# Mutations in a helical minibinder against a Bacteroidia endonuclease domain

The starting design is a 68-residue minibinder that lays two helices against an endonuclease domain-containing protein from Bacteroidia. All structures and outcomes here are computed, with each effect judged from a predicted interface and none measured.

Target sequence: MKYSEIKARASELRKNQTPSEKLLWQNLRKHKLIGKKFLRQHPIVYESRGNEHFFFVPDFYCAQVKLAVELDGKIHEKTIERDTHRDSILNSMGIRIVRINNEELMDMDSVLKRIELALKQ

Starting design: NKELERTLKQIKAFVKMAKTRIKEDEQVIKSGSPSEKKEARKDLPIDREILKELKEDAKEYEALIAAQ

A model of the two together, with the target as the first chain:
């Protein structure tokens, strides 16, 4: 995908915020979690071949510690292998991923504690 | 910090894109069909909030870089 198309994709994701994204964002915005700055829907390019780019757009990203947070409804078996390859490349770049199921947001304190612990690593 | 600087550069690109989307919304409000105008009037305040958010992000990253 060209970089201009990646930017357009991220812009649409910011505009089309899900209820779960909105709920967690209200707790992360304005440095609320241990003073760290999160961006929402900020794309990370993890591989490029000429002008073709491979990327993902985490729901939230803290560049200060290179921590991505992804909200997920339910994990599908078919997508696990692709995520494993991407995750391996991201880990080699020093980017860690915390995955949170949408249902876990019913206990926001537990979710925020888990993110806080990851920020401190 | 290269990651902070790379991130700031990307945020500035998104600020520019958000300004362009606002201009597009304003043009549609002026000259679109009734359904296009209705959607653009819904979108314009959202796009303005996104621009405000991105501008704040840029300022905060400038401060983070300056503080290292």
């Amino acid at each position: 995908m060209k970089y201009s198309e990646i930017k357009a994709r991220a812009s649409e994701l910011r505009k089309n915020q899900t209820p779960s994204e909105k709920l967690l964002w209200q707790n992360l915005r304005k440095h609320k979690l241990i003073g760290k700055k999160f961006l929402r829907q900020h794309p990370i390019v993890y591989e490029s071949r000429g002008n073709e780019h491979f990327f993902f757009v985490p729901d939230f990203y803290c560049a200060q510690v290179k921590l991505a947070v992804e909200l997920d409804g339910k994990i599908h078996e078919k997508t696990i292998e692709r995520d494993t390859h991407r995750d391996s490349i991201l880990n080699s770049m020093g980017i860690r991923i915390v995955r949170i199921n949408n249902e876990e947001l019913m206990d926001m304190d537990s979710v925020l504690k888990r993110i806080e612990l990851a920020l401190k690593q | 910090n290269k990651e902070l600087e790379r991130t700031l550069k990307q945020i500035k690109a998104f600020v520019k894109m958000a300004k362009t989307r606002i201009k597009e919304d304003e043009q549609v409000i002026k000259s679109g069909s009734p359904s296009e105008k209705k959607e653009a009037r819904k979108d314009l305040p959202i796009d303005r909030e996104i621009l405000k958010e991105l501008k704040e992000d840029a300022k905060e990253y400038e401060a983070l870089i300056a503080a290292q």

The binder's first helix runs from the target's Tyr61, Ala63 and Lys66, past Leu39 and His42, to a target helix bearing Lys7 and Ala8. The second helix faces a basic stretch of the target that includes Arg14, Lys15, Lys37 and Arg40. Each candidate is built from the best design so far, the current lead, and compared with it.

## E60F

E60F is predicted to weaken binding sharply. The binder's Glu60 hydrogen-bonds to the target's His31 and forms a salt bridge with Lys37. Phenylalanine can do neither, which may explain why the candidate has no reliable pose.

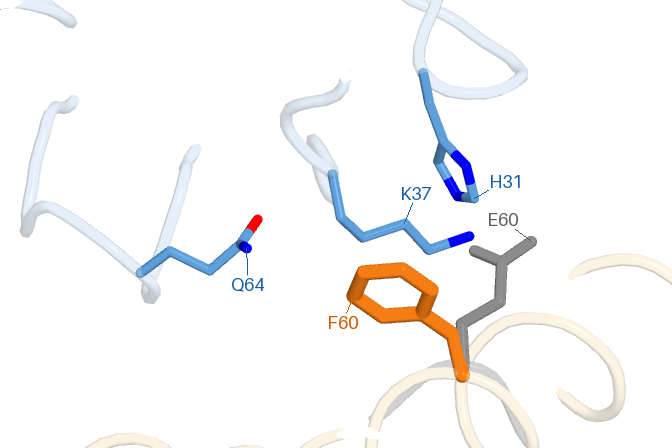
E60F beside the target's His31, Lys37 and Gln64, with the old side chain gray, the new one orange and target residues blue. Here and below, any dashes link polar atoms that lie close in one sampled model; the description keeps to bonds found in a majority of the models.

## T7H, D43E and E53W

With T7H, D43E and E53W, predicted binding is much weaker. In the lead, Thr7 rests on the target's Ala63, while Asp43 and Glu53 pair with its Lys15 and Arg40. The candidate cannot be placed with confidence. Added bulk or the lost charge at 53 could be responsible.

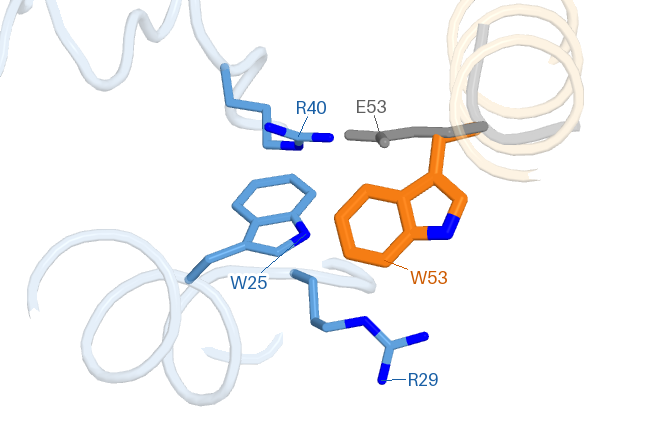
E53W, overlaid on the earlier pose, with the target's Trp25, Arg29 and Arg40.

## E3K, I11W and L54A

The candidate carrying E3K, I11W and L54A ranks far lower, and its pose is uncertain. The binder's Glu3 had hydrogen-bonded to the target's Tyr61 beside Lys66, Ile11 had packed against Leu39, and Leu54 had only grazed Arg14. Lysine may repel the target's Lys66, or tryptophan may crowd its Leu39.

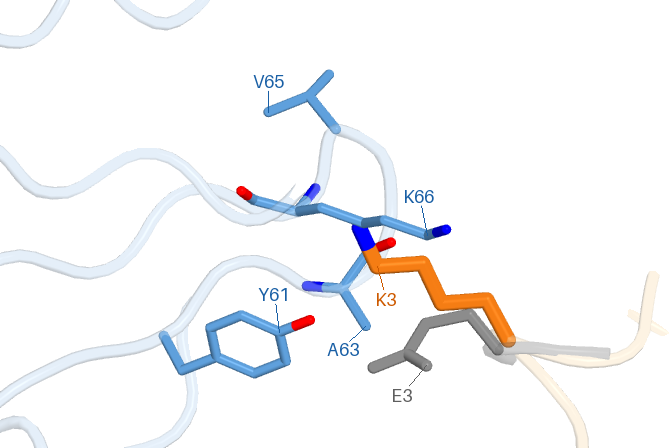
E3K, overlaid on the earlier pose, with the target's Tyr61, Ala63, Val65 and Lys66.

## M17Y

M17Y is predicted to strengthen binding. Like methionine, the binder's Tyr17 lies against the target's Lys7 and Ala8, but it also reaches Ser11. A broad ring plausibly covers this helical surface better, even though the binder's Phe14 loses contact with the target's Ala10 and Arg14. This candidate becomes the current lead.

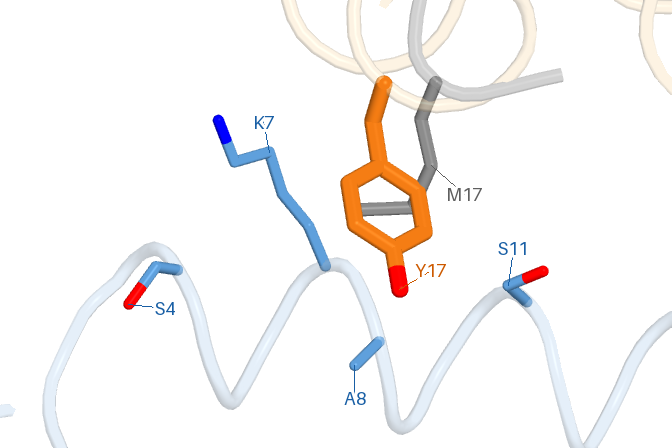
M17Y with the target's Ser4, Lys7, Ala8 and Ser11.

## Q10N and A13E

Predicted binding is stronger with Q10N and A13E. The binder's position 10 trades a hydrogen bond to the target's His42 for one to Tyr3. Where Ala13 scarcely reached the target, Glu13 packs against its Tyr3 and forms a salt bridge with Lys7. These polar contacts may account for the gain, and both mutations are carried forward.

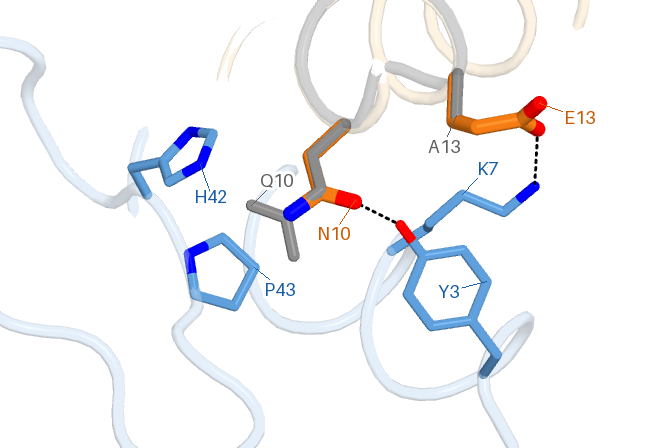
Q10N and A13E with the target's Tyr3, Lys7, His42 and Pro43.

## I50D, E53V and D57E

Together, I50D, E53V and D57E rank far below the current lead. The binder's Asp50 replaces packing against the target's Arg14 and Lys15 with a salt bridge to Arg14, and Asp47 gains one to Lys15. However, Val53 loses the bridge to the target's Arg40, and Glu57 the bridge to Lys37. The new charge pairs apparently do not compensate.

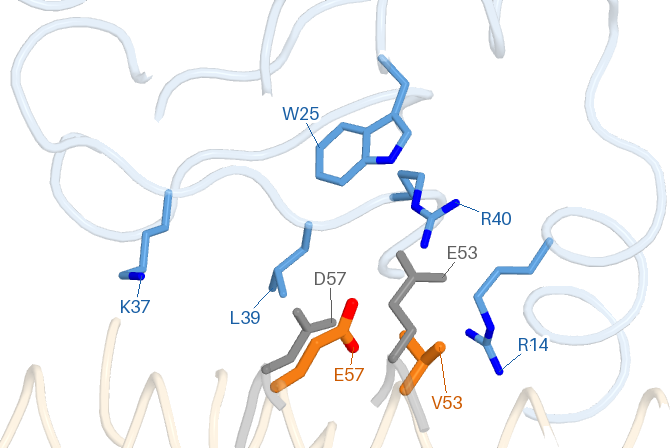
D57E and E53V with the target's Arg14, Trp25, Lys37, Leu39 and Arg40.

## F14M

F14M leaves predicted binding about the same. The binder's Phe14 touches the target's Lys7, His42 and Pro43, whereas methionine keeps only Lys7. The ring appears dispensable, but the lead is unchanged.

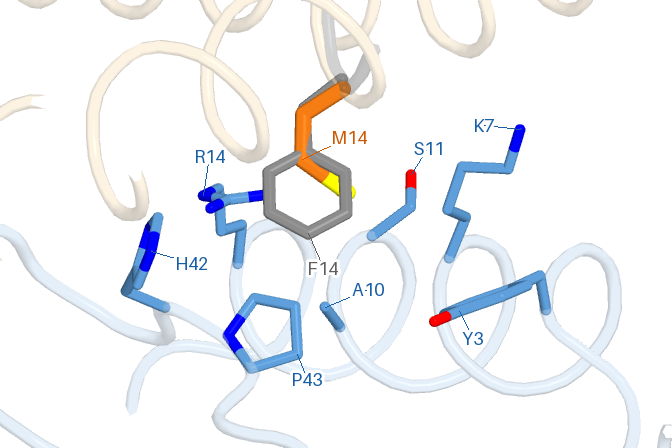
F14M with target residues including Lys7, His42 and Pro43.

## Y17F

The Y17F candidate ranks level with the current lead and is not adopted. The binder's Phe17 preserves the contacts with the target's Lys7, Ala8 and Ser11, suggesting that the tyrosine hydroxyl adds little.

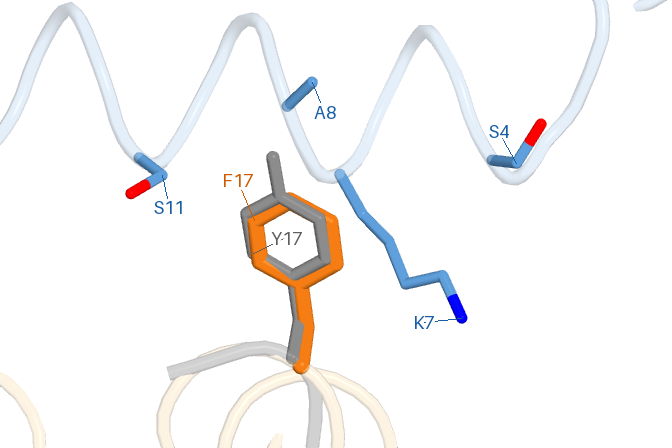
Y17F with the target's Ser4, Lys7, Ala8 and Ser11.

## Y17M

Y17M is predicted to weaken binding greatly. The restored methionine touches only the target's Lys7, giving up Ala8 and Ser11, and the binder's Glu13 stops packing against the target's Tyr3. Since phenylalanine is tolerated, the missing ring is the likely cause.

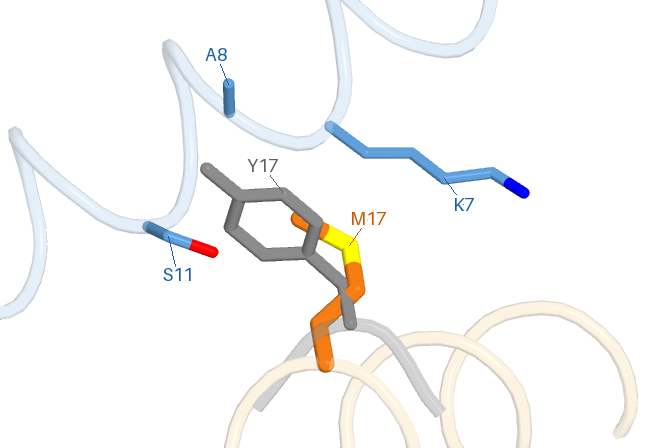
Y17M with the target's Lys7, Ala8 and Ser11.

## T7N and F14Y

T7N with F14Y ranks much lower and yields no dependable pose. In the lead, Thr7 packs against the target's His42 and Ala63, and Phe14 against its Lys7, His42 and Pro43. Both mutations make packing positions more polar, which may be costly, though their effects cannot be separated.

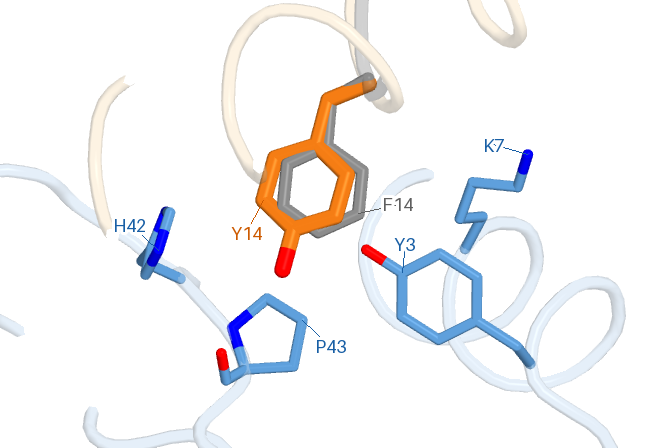
F14Y, overlaid on the earlier pose, with the target's Tyr3, Lys7, His42 and Pro43.

## F14M, Y17F and I50N

Predicted binding is essentially unchanged by F14M, Y17F and I50N. The binder's Met14 contacts the target's Lys7, Ala10 and Pro43, Phe17 matches tyrosine's contacts, Asn50 hydrogen-bonds to Arg14, and Asp47 pairs with Lys15. The binder's Asn10 and Glu13 lose their links to the target's Tyr3 and Lys7, perhaps offsetting any gain. The lead stands.

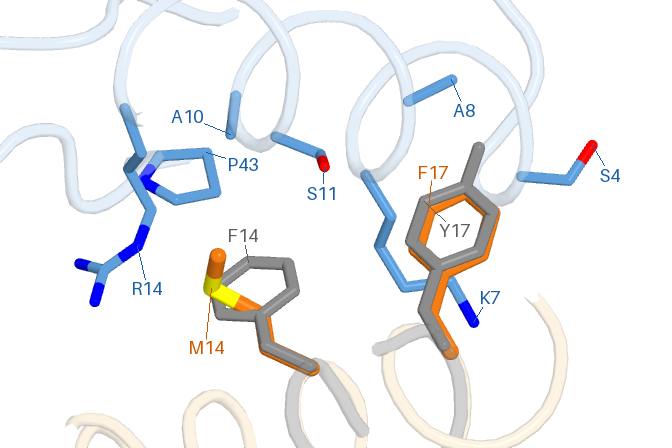
F14M and Y17F with target residues including Lys7, Ala8, Ala10, Ser11 and Pro43.

## E3K, L4I and E53K

Combining E3K, L4I and E53K makes predicted binding far weaker, with no trustworthy pose. Lysines replace the glutamates that faced the target's Lys66 and Arg40, so repulsion is plausible. Isoleucine may also fit differently where the binder's Leu4 met the target's Ala63 and Gln64.

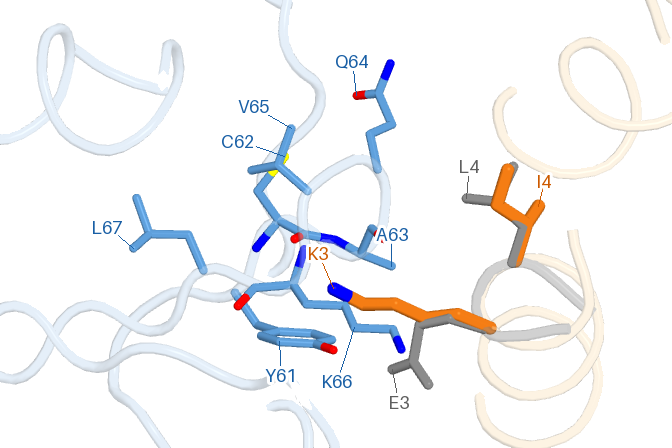
E3K and L4I, overlaid on the earlier pose, with target residues including Tyr61, Ala63, Gln64 and Lys66.

## F14M, D47E and I50N

The candidate with F14M, D47E and I50N ranks higher and becomes the current lead. The binder's Asp47 hardly touched the target's Lys15, but the longer Glu47 forms a salt bridge with it. Asn50 exchanges isoleucine's packing for a hydrogen bond to the target's Arg40, and Met14 lies against its Lys7, Ala10 and Pro43. F14M and I50N brought no gain alongside Y17F, which points toward D47E, although no candidate tests it alone.

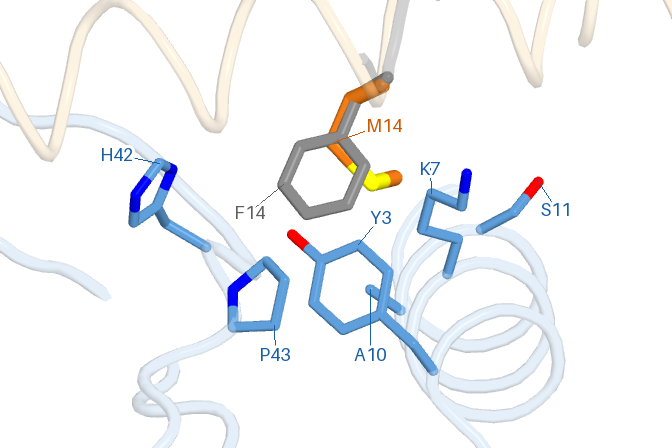
F14M with target residues including Lys7, Ala10, His42 and Pro43.

## N10Q and Y17F

N10Q and Y17F produce no clear change in rank, so the lead is retained. The binder's Gln10 hydrogen-bonds to the target's His42 instead of Tyr3, and Phe17 again keeps tyrosine's contacts. Either amide seems acceptable at position 10.

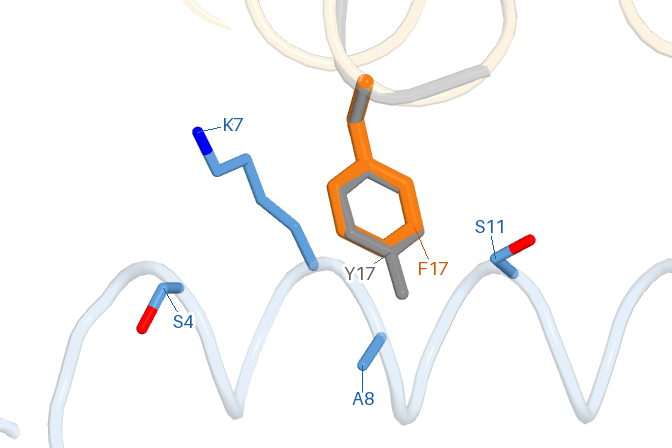
Y17F with the target's Ser4, Lys7, Ala8 and Ser11.

## L4G, D43E and L64F

L4G, D43E and L64F together are predicted to weaken binding. Gly4 loses leucine's packing against the target's Ala63 and Gln64, and glycine also tends to destabilize helices. The binder's Glu43 still pairs with the target's Lys15 but no longer packs against it, Phe64 keeps the contact with Gln64, and Asn50 switches from Arg40 to Arg14. L4G is a plausible but unproven cause.

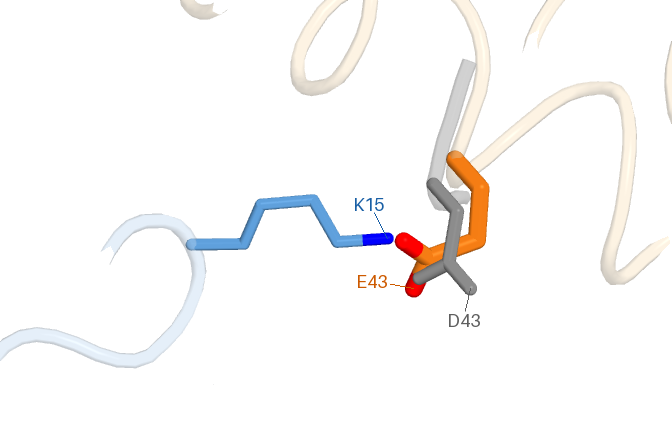
D43E with the target's Lys15.

## N10E, E47R and E60R

With N10E, E47R and E60R, the candidate ranks far lower and has no well-defined pose. The binder's Asn10 had hydrogen-bonded to the target's Tyr3, while Glu47 and Glu60 had paired with its Lys15 and Lys37. Arginines facing those lysines probably turn attraction into repulsion.

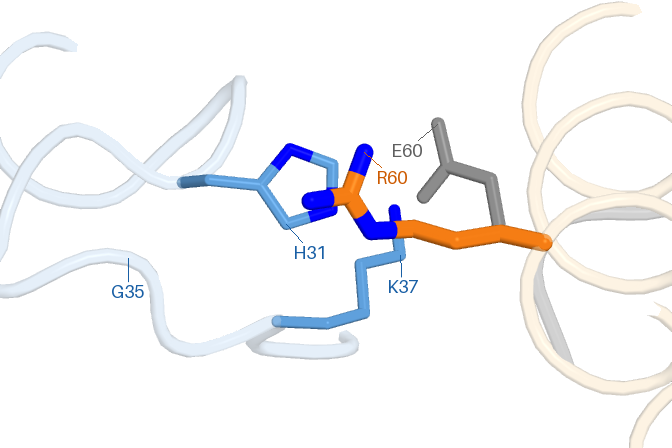
E60R, overlaid on the earlier pose, with the target's His31, Gly35 and Lys37.

## Y17M

When Y17M is made in the current lead, predicted binding is much weaker. Methionine keeps the target's Lys7 and Ala8 but misses Ser11. The binder's Asn50 loses its bond to the target's Arg40 and Met14 its contact with Ala10, while positions 3, 7 and 10 gain contacts. These shifts do not fully explain so large a drop, but the result again favors a ring.

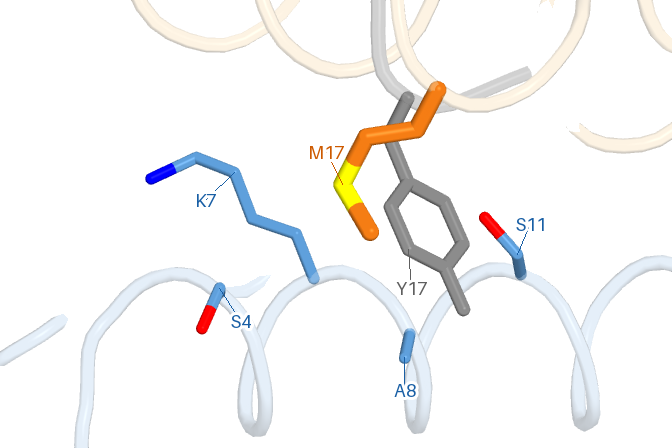
Y17M with the target's Ser4, Lys7, Ala8 and Ser11.

## What the target wants from a binder

The best design carries Q10N, A13E, F14M, M17Y, D47E and I50N. It ranks far above the start, and its interface is predicted with confidence.

Final design: NKELERTLKNIKEMVKYAKTRIKEDEQVIKSGSPSEKKEARKDLPIERENLKELKEDAKEYEALIAAQ

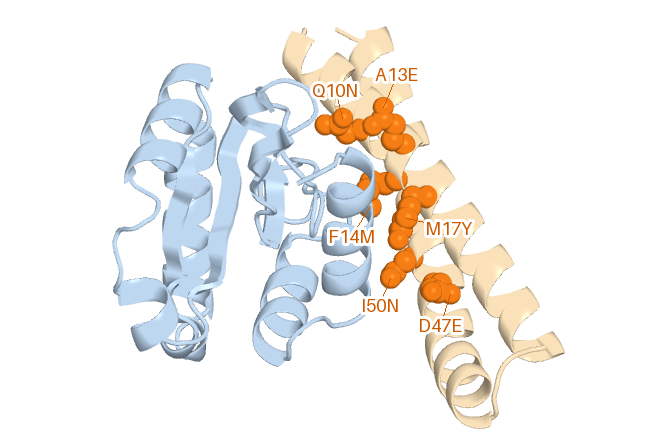
The final complex, with the target pale blue, the binder pale orange and side chains that differ from the start as orange spheres.

On the binder's first helix, the predictions favor tyrosine or phenylalanine at 17, covering the target's Lys7, Ala8 and Ser11. Position 14 accepts methionine or phenylalanine, position 10 accepts either amide, and Glu13 lies against the target's Tyr3. The best design also keeps Glu3 bonded to the target's Tyr61, with Leu4, Thr7 and Ile11 packed around its Ala63 and Leu39.

On the second helix, the predictions favor acids facing the target's basic residues: Asp43 and Glu47 for Lys15, Glu53 for Arg14 and Arg40, and Asp57 and Glu60 for Lys37. Among them, the binder's Asn50 adds a hydrogen bond and Tyr61 packs against the target's Lys37, Leu39 and Ala63.

The clearest changes to avoid, each tested alone, are methionine at 17 and phenylalanine at 60. Combined mutations also argue, less directly, against positive charge at 3, 47, 53 or 60, loss of the acid at 53, glycine at 4, and larger side chains at 7 and 11.